The target was an EthD domain-containing protein.

Target sequence: MFKLITLLKRRPGMTREAFRDHYESRHRLIGEKYLTGFADHYVRRYVEPLPGGGEPGHDVIMEIWLPDRARFEALMRRLAEPEAAAEIAEDEERLFDRAATLTFTVSEVASVMN

Starting antibody Fv, with VH and VL each numbered sequentially: VH: QVQLQESGPGLVKPSETLSLTCTVSGFSRRNYAYHWVRQAPGKGLEWLGVIFYFGIKEYNTPFTSRLTISVDTSKNQFSLKLSSVTAADTAVYYCARGDYHDFDHWGQGTLVTVSS VL: EIVLTQSPDFQSVTPKEKVTITCRASQSVKKFVHWYQQKPDQSPKLLIKHASTLQSGIPSRFSGSGSGTDFTLTINSLEAEDAATYYCQQAKSLPITFGQGTKLEIK

Modelled complex:
């Protein structure tokens, strides 16, 4: 299981409300277009700061889960196609501070909770 | 403030392998695609291939049998190997980066001459 | 493979004049064309992406237009420093391809 994690910051000057509305009404649909058939999960986790926590560094933790290495590589090739890359990047420029974007994979160790 | 720098031998004999390295310096918070582009003396630009983050590669069709692009993440380097070279491979070789097939940063270029 | 044909190949231009360079694609590339400037002994420099988006730090005298198969780079009032070779590039399909270049010289 590959879990691809992306940390995203809204474009300067956007409210959190406008950001979420655009992401869920426009950018999510672009994401679903390219992720369908590849990803098992596509999740946007909107950061809700705790009281006194200050301005968070990112507004969304976005997760894409893929079942294996072969599916992960197939998705990366699809996203690298010139037309797909350009469509995604153009909408990202309307929505995100792209200089703040961080993408990585994780290894998980879970506790058993009774 | 990202900088790309090509390095490698400037002279290669026919039928041998041309080998170049691009060293990437400067911090980047984004994953970029890294490209090799060449320019024969007095000629235009020719795209050779790309390596994406996570190691995915695509090569220009005429080069698929001769070209290898690789990455060494521990050294922030990516490399070009072009086998079985001829005089037609004499060119300035550039490494470049971009995120939707634009080339927003380029190395200074290195001239490789193929001559016996 | 998508072939890009630039016109003209070469042009000698008087300062302050308007310059137009064209790029024609062998098939539609929608808006996925970029323009580069290359001065002698220098690396190419991105001027315009996606046909018309001027890059940060590029003088406003440069502009781009077009879609489909026909694209234009315009320099509205040529400066001496604009003497260079200009390339269009398509970003629609692999392999990535460039026009043959247009060399501008100052009269």
């Amino acid at each position: 299981m590959f879990k691809l994690i992306t940390l995203l910051k809204r474009r300067p000057g956007m409210t959190r409300e406008a950001f979420r509305d655009h992401y869920e009404s426009r950018h999510r649909l672009i994401g679903e277009k390219y992720l369908t058939g590849f990803a098992d999960h596509y999740v946007r986790r909107y950061v809700e700061p705790l009281p006194g926590g200050g301005e968070p560094g990112h507004d969304v933790i976005m997760e894409i889960w893929l079942p294996d290495r072969a599916r992960f590589e197939a998705l990366m090739r699809r996203l690298a196609e010139p037309e797909a890359a350009a469509e995604i990047a153009e909408d990202e420029e309307r929505l995100f501070d792209r200089a703040a974007t961080l993408t990585f994979t994780v290894s998980e160790v879970a506790s058993v909770m009774n | 403030q990202v900088q790309l720098q090509e390095s490698g031998p400037g002279l290669v004999k026919p039928s041998e392998t041309l080998s170049l390295t691009c060293t990437v310096s400067g911090f980047s918070r984004r994953n970029y695609a890294y490209h090799w582009v060449r320019q024969a003396p007095g000629k235009g630009l020719e795209w050779l291939g790309v390596i994406f983050y996570f190691g995915i590669k695509e090569y220009n069709t005429p080069f698929t049998s001769r070209l290898t692009i690789s990455v060494d993440t521990s050294k922030n380097q990516f490399s070009l190997k072009l086998s079985s070279v001829t005089a037609a491979d004499t060119a300035v070789y550039y490494c470049a980066r971009g995120d939707y097939h634009d080339f927003d940063h380029w190395g200074q270029g290195t001239l490789v001459t193929v001559s016996s | 493979e998508i072939v890009l044909t630039q016109s003209p190949d070469f042009q000698s231009v008087t300062p302050k004049e308007k310059v137009t360079i064209t790029c024609r694609a062998s098939q539609s590339v929608k808006k996925f064309v970029h323009w580069y400037q290359q001065k002698p002994d220098q690396s190419p420099k991105l001027l315009i992406k996606h046909a018309s988006t001027l890059q940060s730090g590029i003088p406003s005298r440069f502009s781009g237009s077009g879609s489909g198969t026909d694209f234009t780079l315009t320099i509205n009032s040529l400066e001496a420093e604009d003497a260079a070779t200009y390339y269009c590039q398509q970003a629609k399909s692999l392999p990535i391809t460039f026009g043959q270049g247009t060399k501008l010289e100052i009269k």

All structures and effects on binding described here were computed, and none was tested by experiment.

The first trial made the substitution I56F in VH CDR-H2, where isoleucine lay against the target's helical residues Glu73, Met76 and Arg77. Predicted binding strength seemed lower than for the parent, the best design up to that point. The variant could not be placed reliably on the target, so no contacts explained the loss.

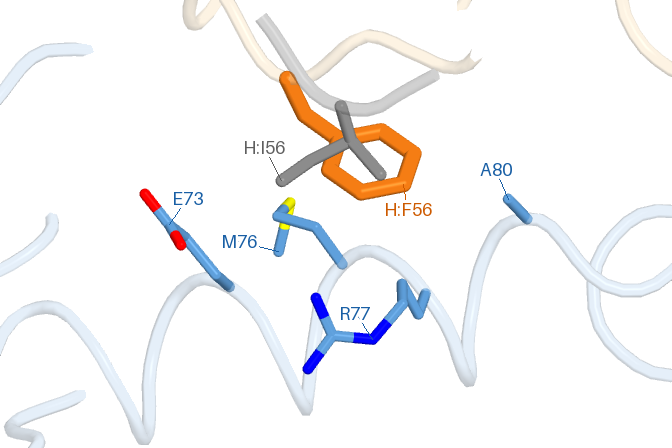
VH I56F beside target Glu73, Met76, Arg77 and Ala80, with the old side chain gray, the new one orange and target residues blue. Throughout, dashed lines are the polar contacts of just the one model drawn; the text counts only contacts that most of the models share.

VL S93E replaced a CDR-L3 serine that only grazed target Pro82. With the glutamate in place, predicted affinity was essentially unchanged, and the parent was kept. The new side chain found no lasting partner, which suggested that the position was peripheral.

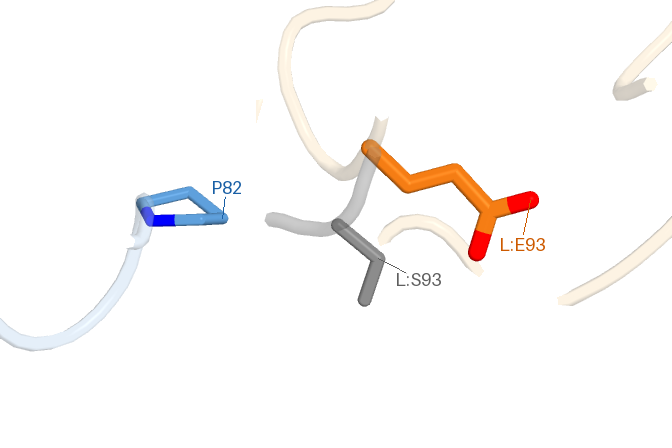
VL S93E near target Pro82.

VH Y100S and H101Y changed CDR-H3 together. Tyr100 had rested on target Ala85 and Ala89, while His101 lay against target Pro82 and hydrogen-bonded to the Ala80 backbone. Judged against the parent, the pair conferred improved predicted binding, and both were carried forward. VH Tyr101 preserved the histidine's contacts, VH Ser100 only brushed Ala85 and Ala86, and the antibody shifted, leaving VH Asp99 near target Glu93. The loop may have seated more favorably, though neither substitution could be credited alone.

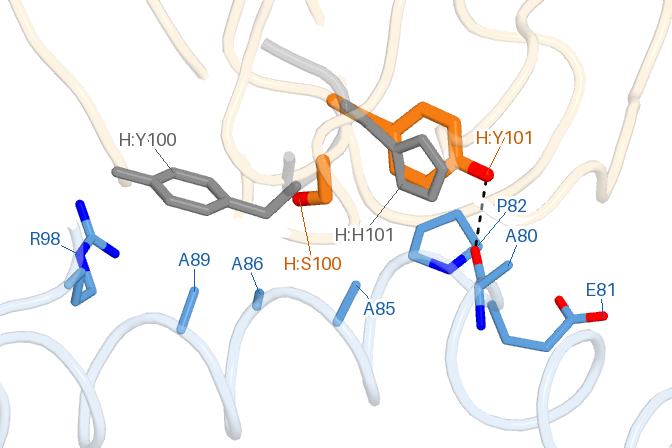
VH Y100S and H101Y with target Ala80, Pro82, Ala85, Ala86 and Ala89.

The next trial combined VH K57W with VL K30W. The VH lysine just reached target Arg77, whereas the VL lysine, in CDR-L1, lay along target Glu83 and formed a salt bridge with it. The variant's computed binding strength fell below the parent's. VH Trp57 remained marginal and VL Trp30 held no stable contact, making the lost ion pair the likeliest cause.

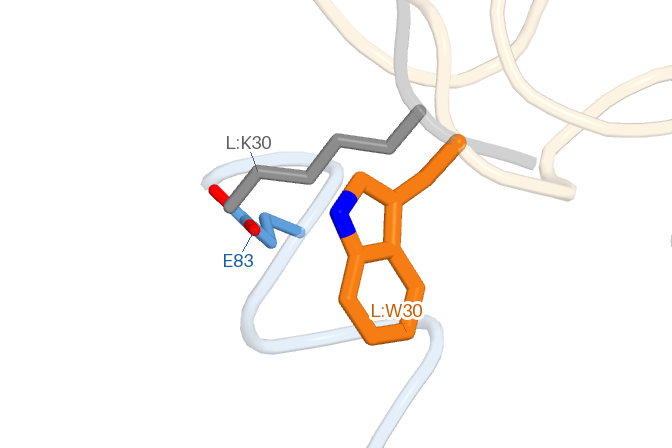
VL K30W beside target Glu83.

VH F52P removed a CDR-H2 ring that rested on target Ala80, and VH S100D accompanied it at the serine bordering Ala85 and Ala86. Once both were in the sequence, affinity was predicted to drop. Pro52 lost steady contact, although Asp100 fitted against target Ala85, Ala86 and Ala89, and VH Arg29 and Ile56 gained contacts. Losing the ring, or placing a carboxylate among methyl groups, may have outweighed those additions.

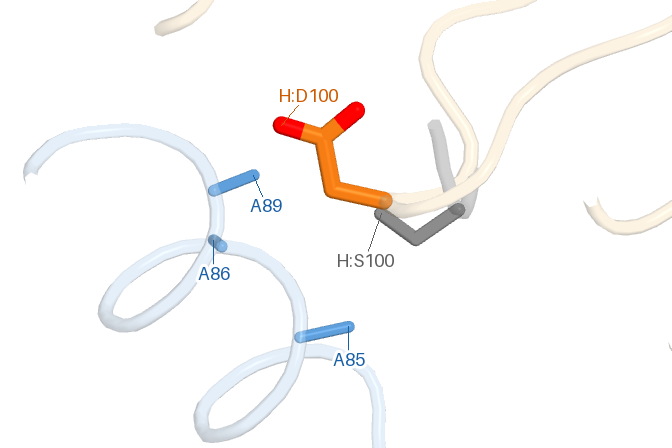
VH S100D with target Ala85, Ala86 and Ala89.

VH F54I and Y101D replaced two aromatic residues. Phe54 had leaned on Thr103 in a target strand, and Tyr101 had engaged target Pro82 and the Ala80 backbone. Relative to the parent, the pair conferred greatly diminished binding in the model. No dependable bound structure emerged, so the loss could not be traced to either site.

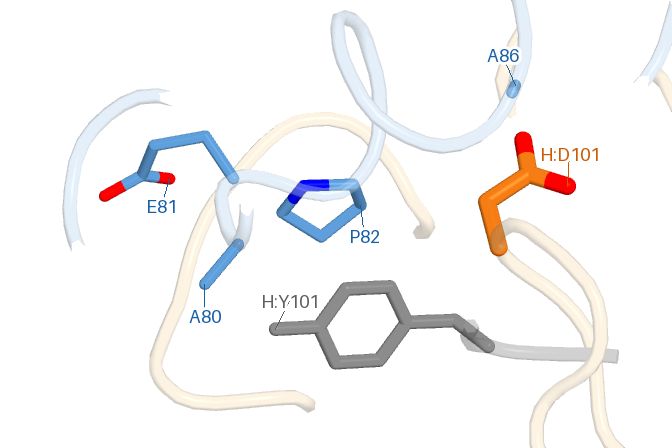
VH Y101D with target Ala80, Glu81, Pro82 and Ala86.

VL F32E altered a CDR-L1 phenylalanine that covered target Glu83 and Ala86. Modeled binding seemed weaker than for the parent. The glutamate kept only a glancing contact with Ala86. This stretch of helix probably favored a broad nonpolar face, and its own Glu83 would have made it a poor neighbor for another acid.

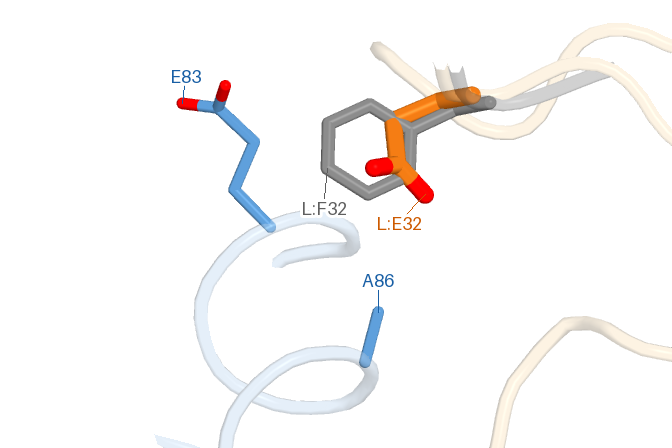
VL F32E beside target Glu83 and Ala86.

VH D99A removed a CDR-H3 carboxylate that lay against target Arg98 in a salt bridge but also sat close to target Glu93. With alanine there, affinity was predicted to be higher, and the variant became the parent. Ala99 made only light contact with target Ala89, Glu93 and Arg98. Repulsion from Glu93, together with the cost of stripping water from the aspartate, had apparently exceeded what the salt bridge returned.

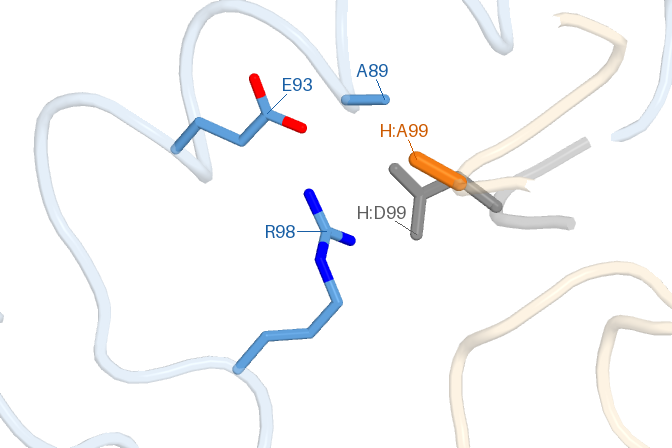
VH D99A among target Ala89, Glu93 and Arg98.

VH A99D then reversed that substitution at the lightly engaged alanine, while VL F32H changed the ring over target Glu83 and Ala86. Compared with the parent, they conferred poorer predicted binding. Asp99 regained both the Arg98 bridge and its proximity to Glu93, and His32 retained only Ala86. Elsewhere, VL Lys31 and His50 lost interactions with target Glu90, VH Ser100 lost its packing with Ala85, and VL Lys49 approached the like-charged Arg98. The result agreed with the earlier single substitutions at both positions.

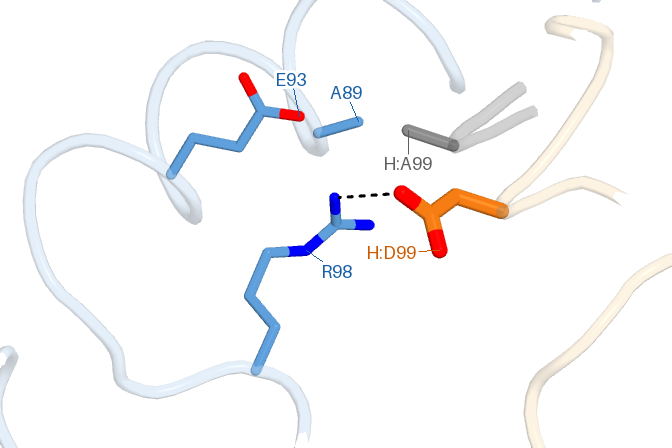
VH A99D among target Ala89, Glu93 and Arg98.

VH R29D and Y53I involved a CDR-H1 arginine that skimmed target Ala99 and a CDR-H2 tyrosine that skimmed target Met76 and Leu79. Predicted binding strength seemed level with that of the parent, which was retained. Asp29 still just reached the alanine, and Ile53 had no persistent contact. Neither position appeared to contribute much at this stage.

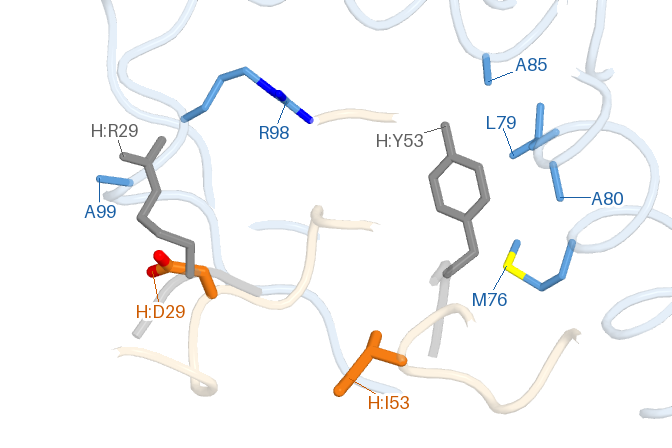
VH R29D and Y53I with target Met76, Leu79, Arg98 and Ala99.

VH Y101F was paired with the framework substitution VL K49Q. The tyrosine had hydrogen-bonded to the target's Ala80 backbone while lying on Pro82 and Ala85, and the lysine had formed a salt bridge with target Glu93. Once both were introduced, expected affinity was far lower. The binding geometry became uncertain. Removing two polar anchors at once was a plausible cause, but their shares could not be separated.

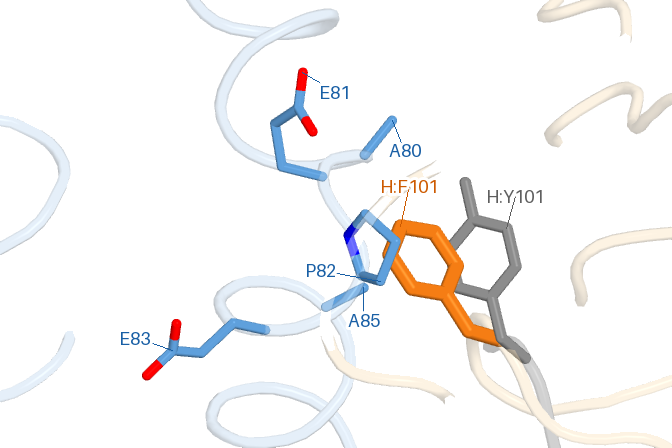
VH Y101F, laid onto the parent's pose, with target Ala80, Pro82 and Ala85.

VH F54E and S100M replaced the phenylalanine on target Met76 and Thr103 and the serine on target Ala85. Set against the parent, the pair conferred reduced binding in the prediction. Glu54 met target Phe72 instead, Met100 spanned Ala80 and Ala85, and VH Asn31 gained hydrogen bonds to the backbone of target Arg98 and Thr101. Bringing a charge onto a hydrophobic patch may have cost more than these contacts supplied.

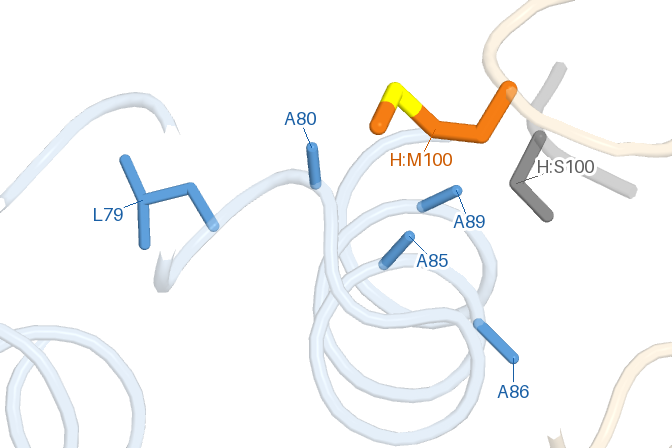
VH S100M with target Leu79, Ala80, Ala85, Ala86 and Ala89.

VH R30M changed a CDR-H1 arginine lying on target Leu102, and VH F54T again replaced the ring on Met76 and Thr103. Computed binding strength seemed about equal to the parent's, and neither substitution was adopted. Met30 grazed Thr103, Thr54 held on to Met76, and VH Tyr53 took up contact with Thr103. A smaller, uncharged residue thus appeared tolerable at VH position 54, perhaps because its neighbor compensated.

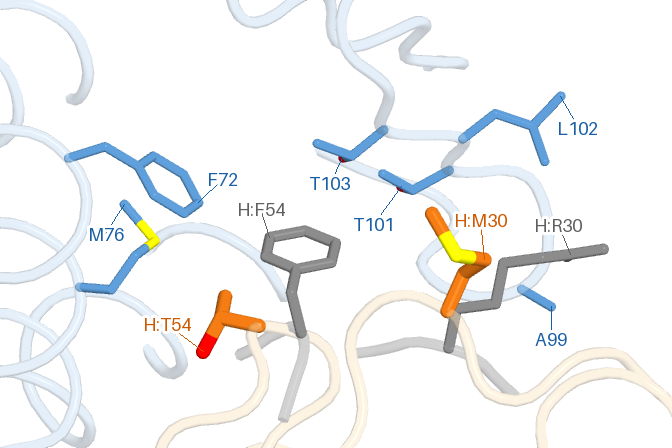
VH R30M and F54T with target Phe72, Met76, Leu102 and Thr103.

VH I56F was tried again, now with VL H50D in CDR-L2. The isoleucine had contacted target Met76 and Arg77, and the histidine had rested on target Glu90 and hydrogen-bonded to it. With both present, predicted affinity stayed about the same, and the parent stood. Phe56 kept the isoleucine's contacts and added Ala80, several nearby VH contacts rearranged, and Asp50 disengaged. Gains and losses may have canceled, and the contrast with the first trial suggested that the ring's fit depended on its surroundings.

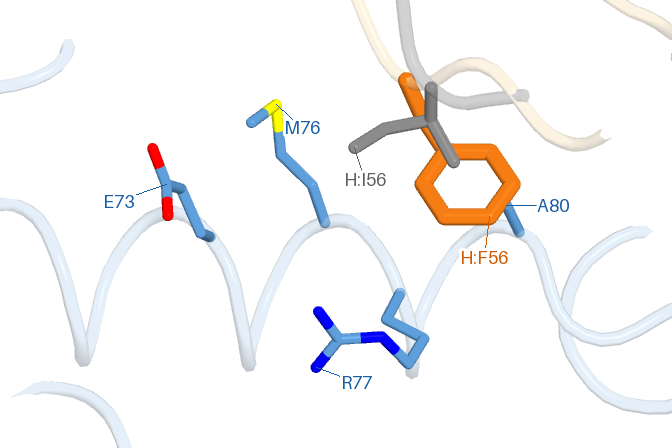
VH I56F with target Glu73, Met76, Arg77 and Ala80.

VH N31L and Y101F replaced a CDR-H1 asparagine on target Thr101 and the tyrosine that engaged Ala80, Pro82 and Ala85. Judged against the parent, they conferred diminished predicted binding. Leu31 hydrogen-bonded through its backbone to target Arg98, while Phe101 kept only Pro82. The missing hydroxyl, and with it the bond to Ala80, offered a likely explanation, although the leucine may have contributed.

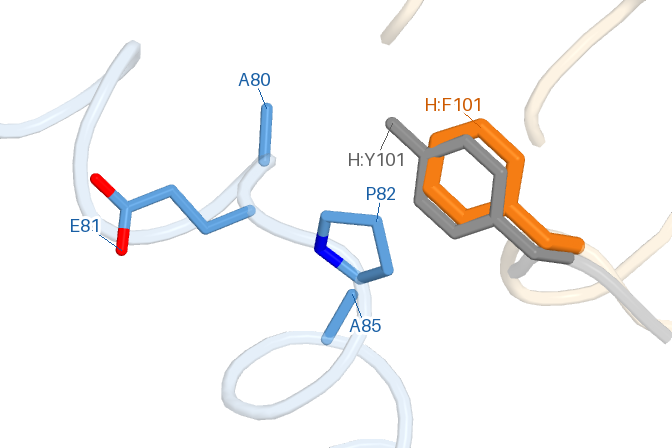
VH Y101F beside target Ala80, Glu81, Pro82 and Ala85.

VH Y101P changed the same tyrosine, together with VL K92V at a CDR-L3 lysine that lay against target Glu83 in a salt bridge. Modeled binding strength seemed far below the parent's. No trustworthy arrangement of the complex was found. Proline could not supply the hydrogen bond, nor valine the charge, so both anchors were presumably lost.

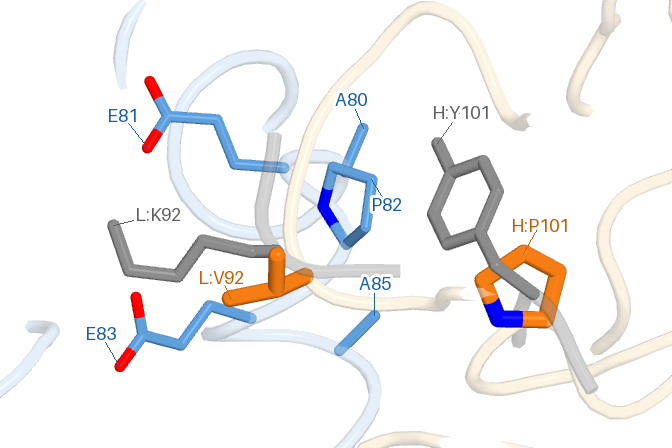
VH Y101P and VL K92V with target Ala80, Pro82, Glu83 and Ala85.

VH R30Y and VL A91S replaced the arginine on target Leu102 and a CDR-L3 alanine at the fringe of target Pro82 and Glu83. Once they were in the sequence, predicted affinity rose, and both were kept. Tyr30 settled on Thr103, while Ser91 only brushed Pro82. VH Asn31 gained a hydrogen bond to the target's Arg98 backbone, and VH Ile56 reached Ala80. Better seating of CDR-H1 against the strand may have been responsible, but neither substitution was tested alone.

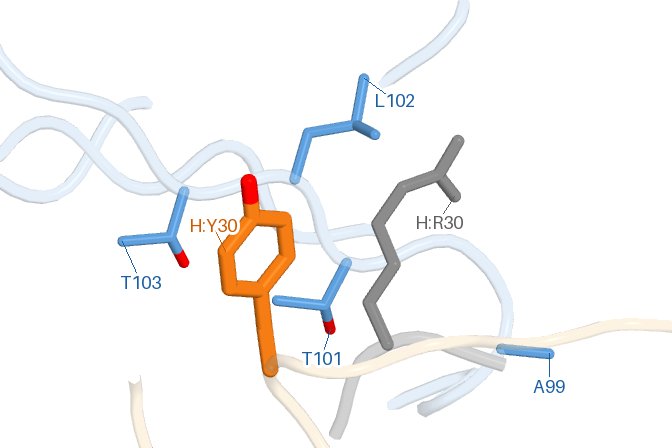
VH R30Y with target Ala99, Thr101, Leu102 and Thr103.

That variant was the best design overall, carrying VH R30Y, D99A, Y100S and H101Y with VL A91S. It was predicted to bind far better than the starting antibody, with moderate confidence in the modeled interface.

Final design: VH: QVQLQESGPGLVKPSETLSLTCTVSGFSRYNYAYHWVRQAPGKGLEWLGVIFYFGIKEYNTPFTSRLTISVDTSKNQFSLKLSSVTAADTAVYYCARGASYDFDHWGQGTLVTVSS VL: EIVLTQSPDFQSVTPKEKVTITCRASQSVKKFVHWYQQKPDQSPKLLIKHASTLQSGIPSRFSGSGSGTDFTLTINSLEAEDAATYYCQQSKSLPITFGQGTKLEIK

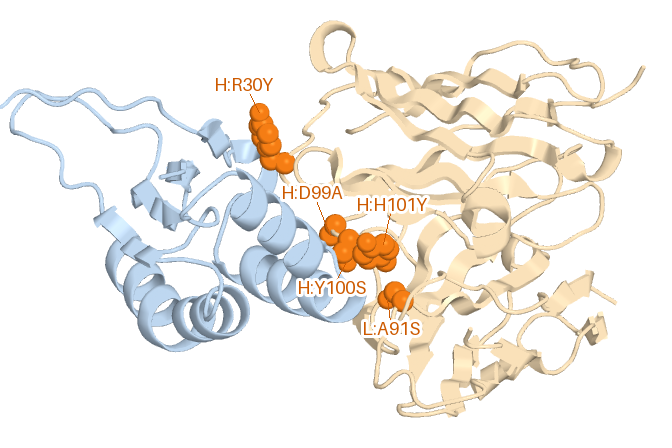
The final complex, with the target pale blue, the antibody pale orange and side chains that differ from the start as orange spheres.

The predictions favored a binder that covered the target's nonpolar helical surface and met its glutamates with positive charge. At the center, VH position 101 was best served by a ring on target Pro82 that could also hydrogen-bond to the Ala80 backbone. Every replacement of that tyrosine lowered predicted binding, though each came with a second substitution. VH Phe52, Tyr53, Phe54 and Ile56 supplied hydrophobic cover around target Phe72, Met76 and Ala80, with some latitude at the latter three positions, and VH Tyr30 extended it to Thr103. Small, uncharged residues suited VH positions 99 and 100. In VL, the favored arrangement placed Phe32 over target Glu83 and Ala86, Leu94 on Pro82, Lys30 and Lys92 beside Glu83, and Lys49 beside Glu93.

The predictions disfavored variants that gave up those lysines, put proline at VH position 52 or 101, or placed an acid at VH position 54, 99, 100 or 101 or at VL position 32. Even a salt bridge to target Arg98 appeared not worth keeping when it held a carboxylate next to Glu93.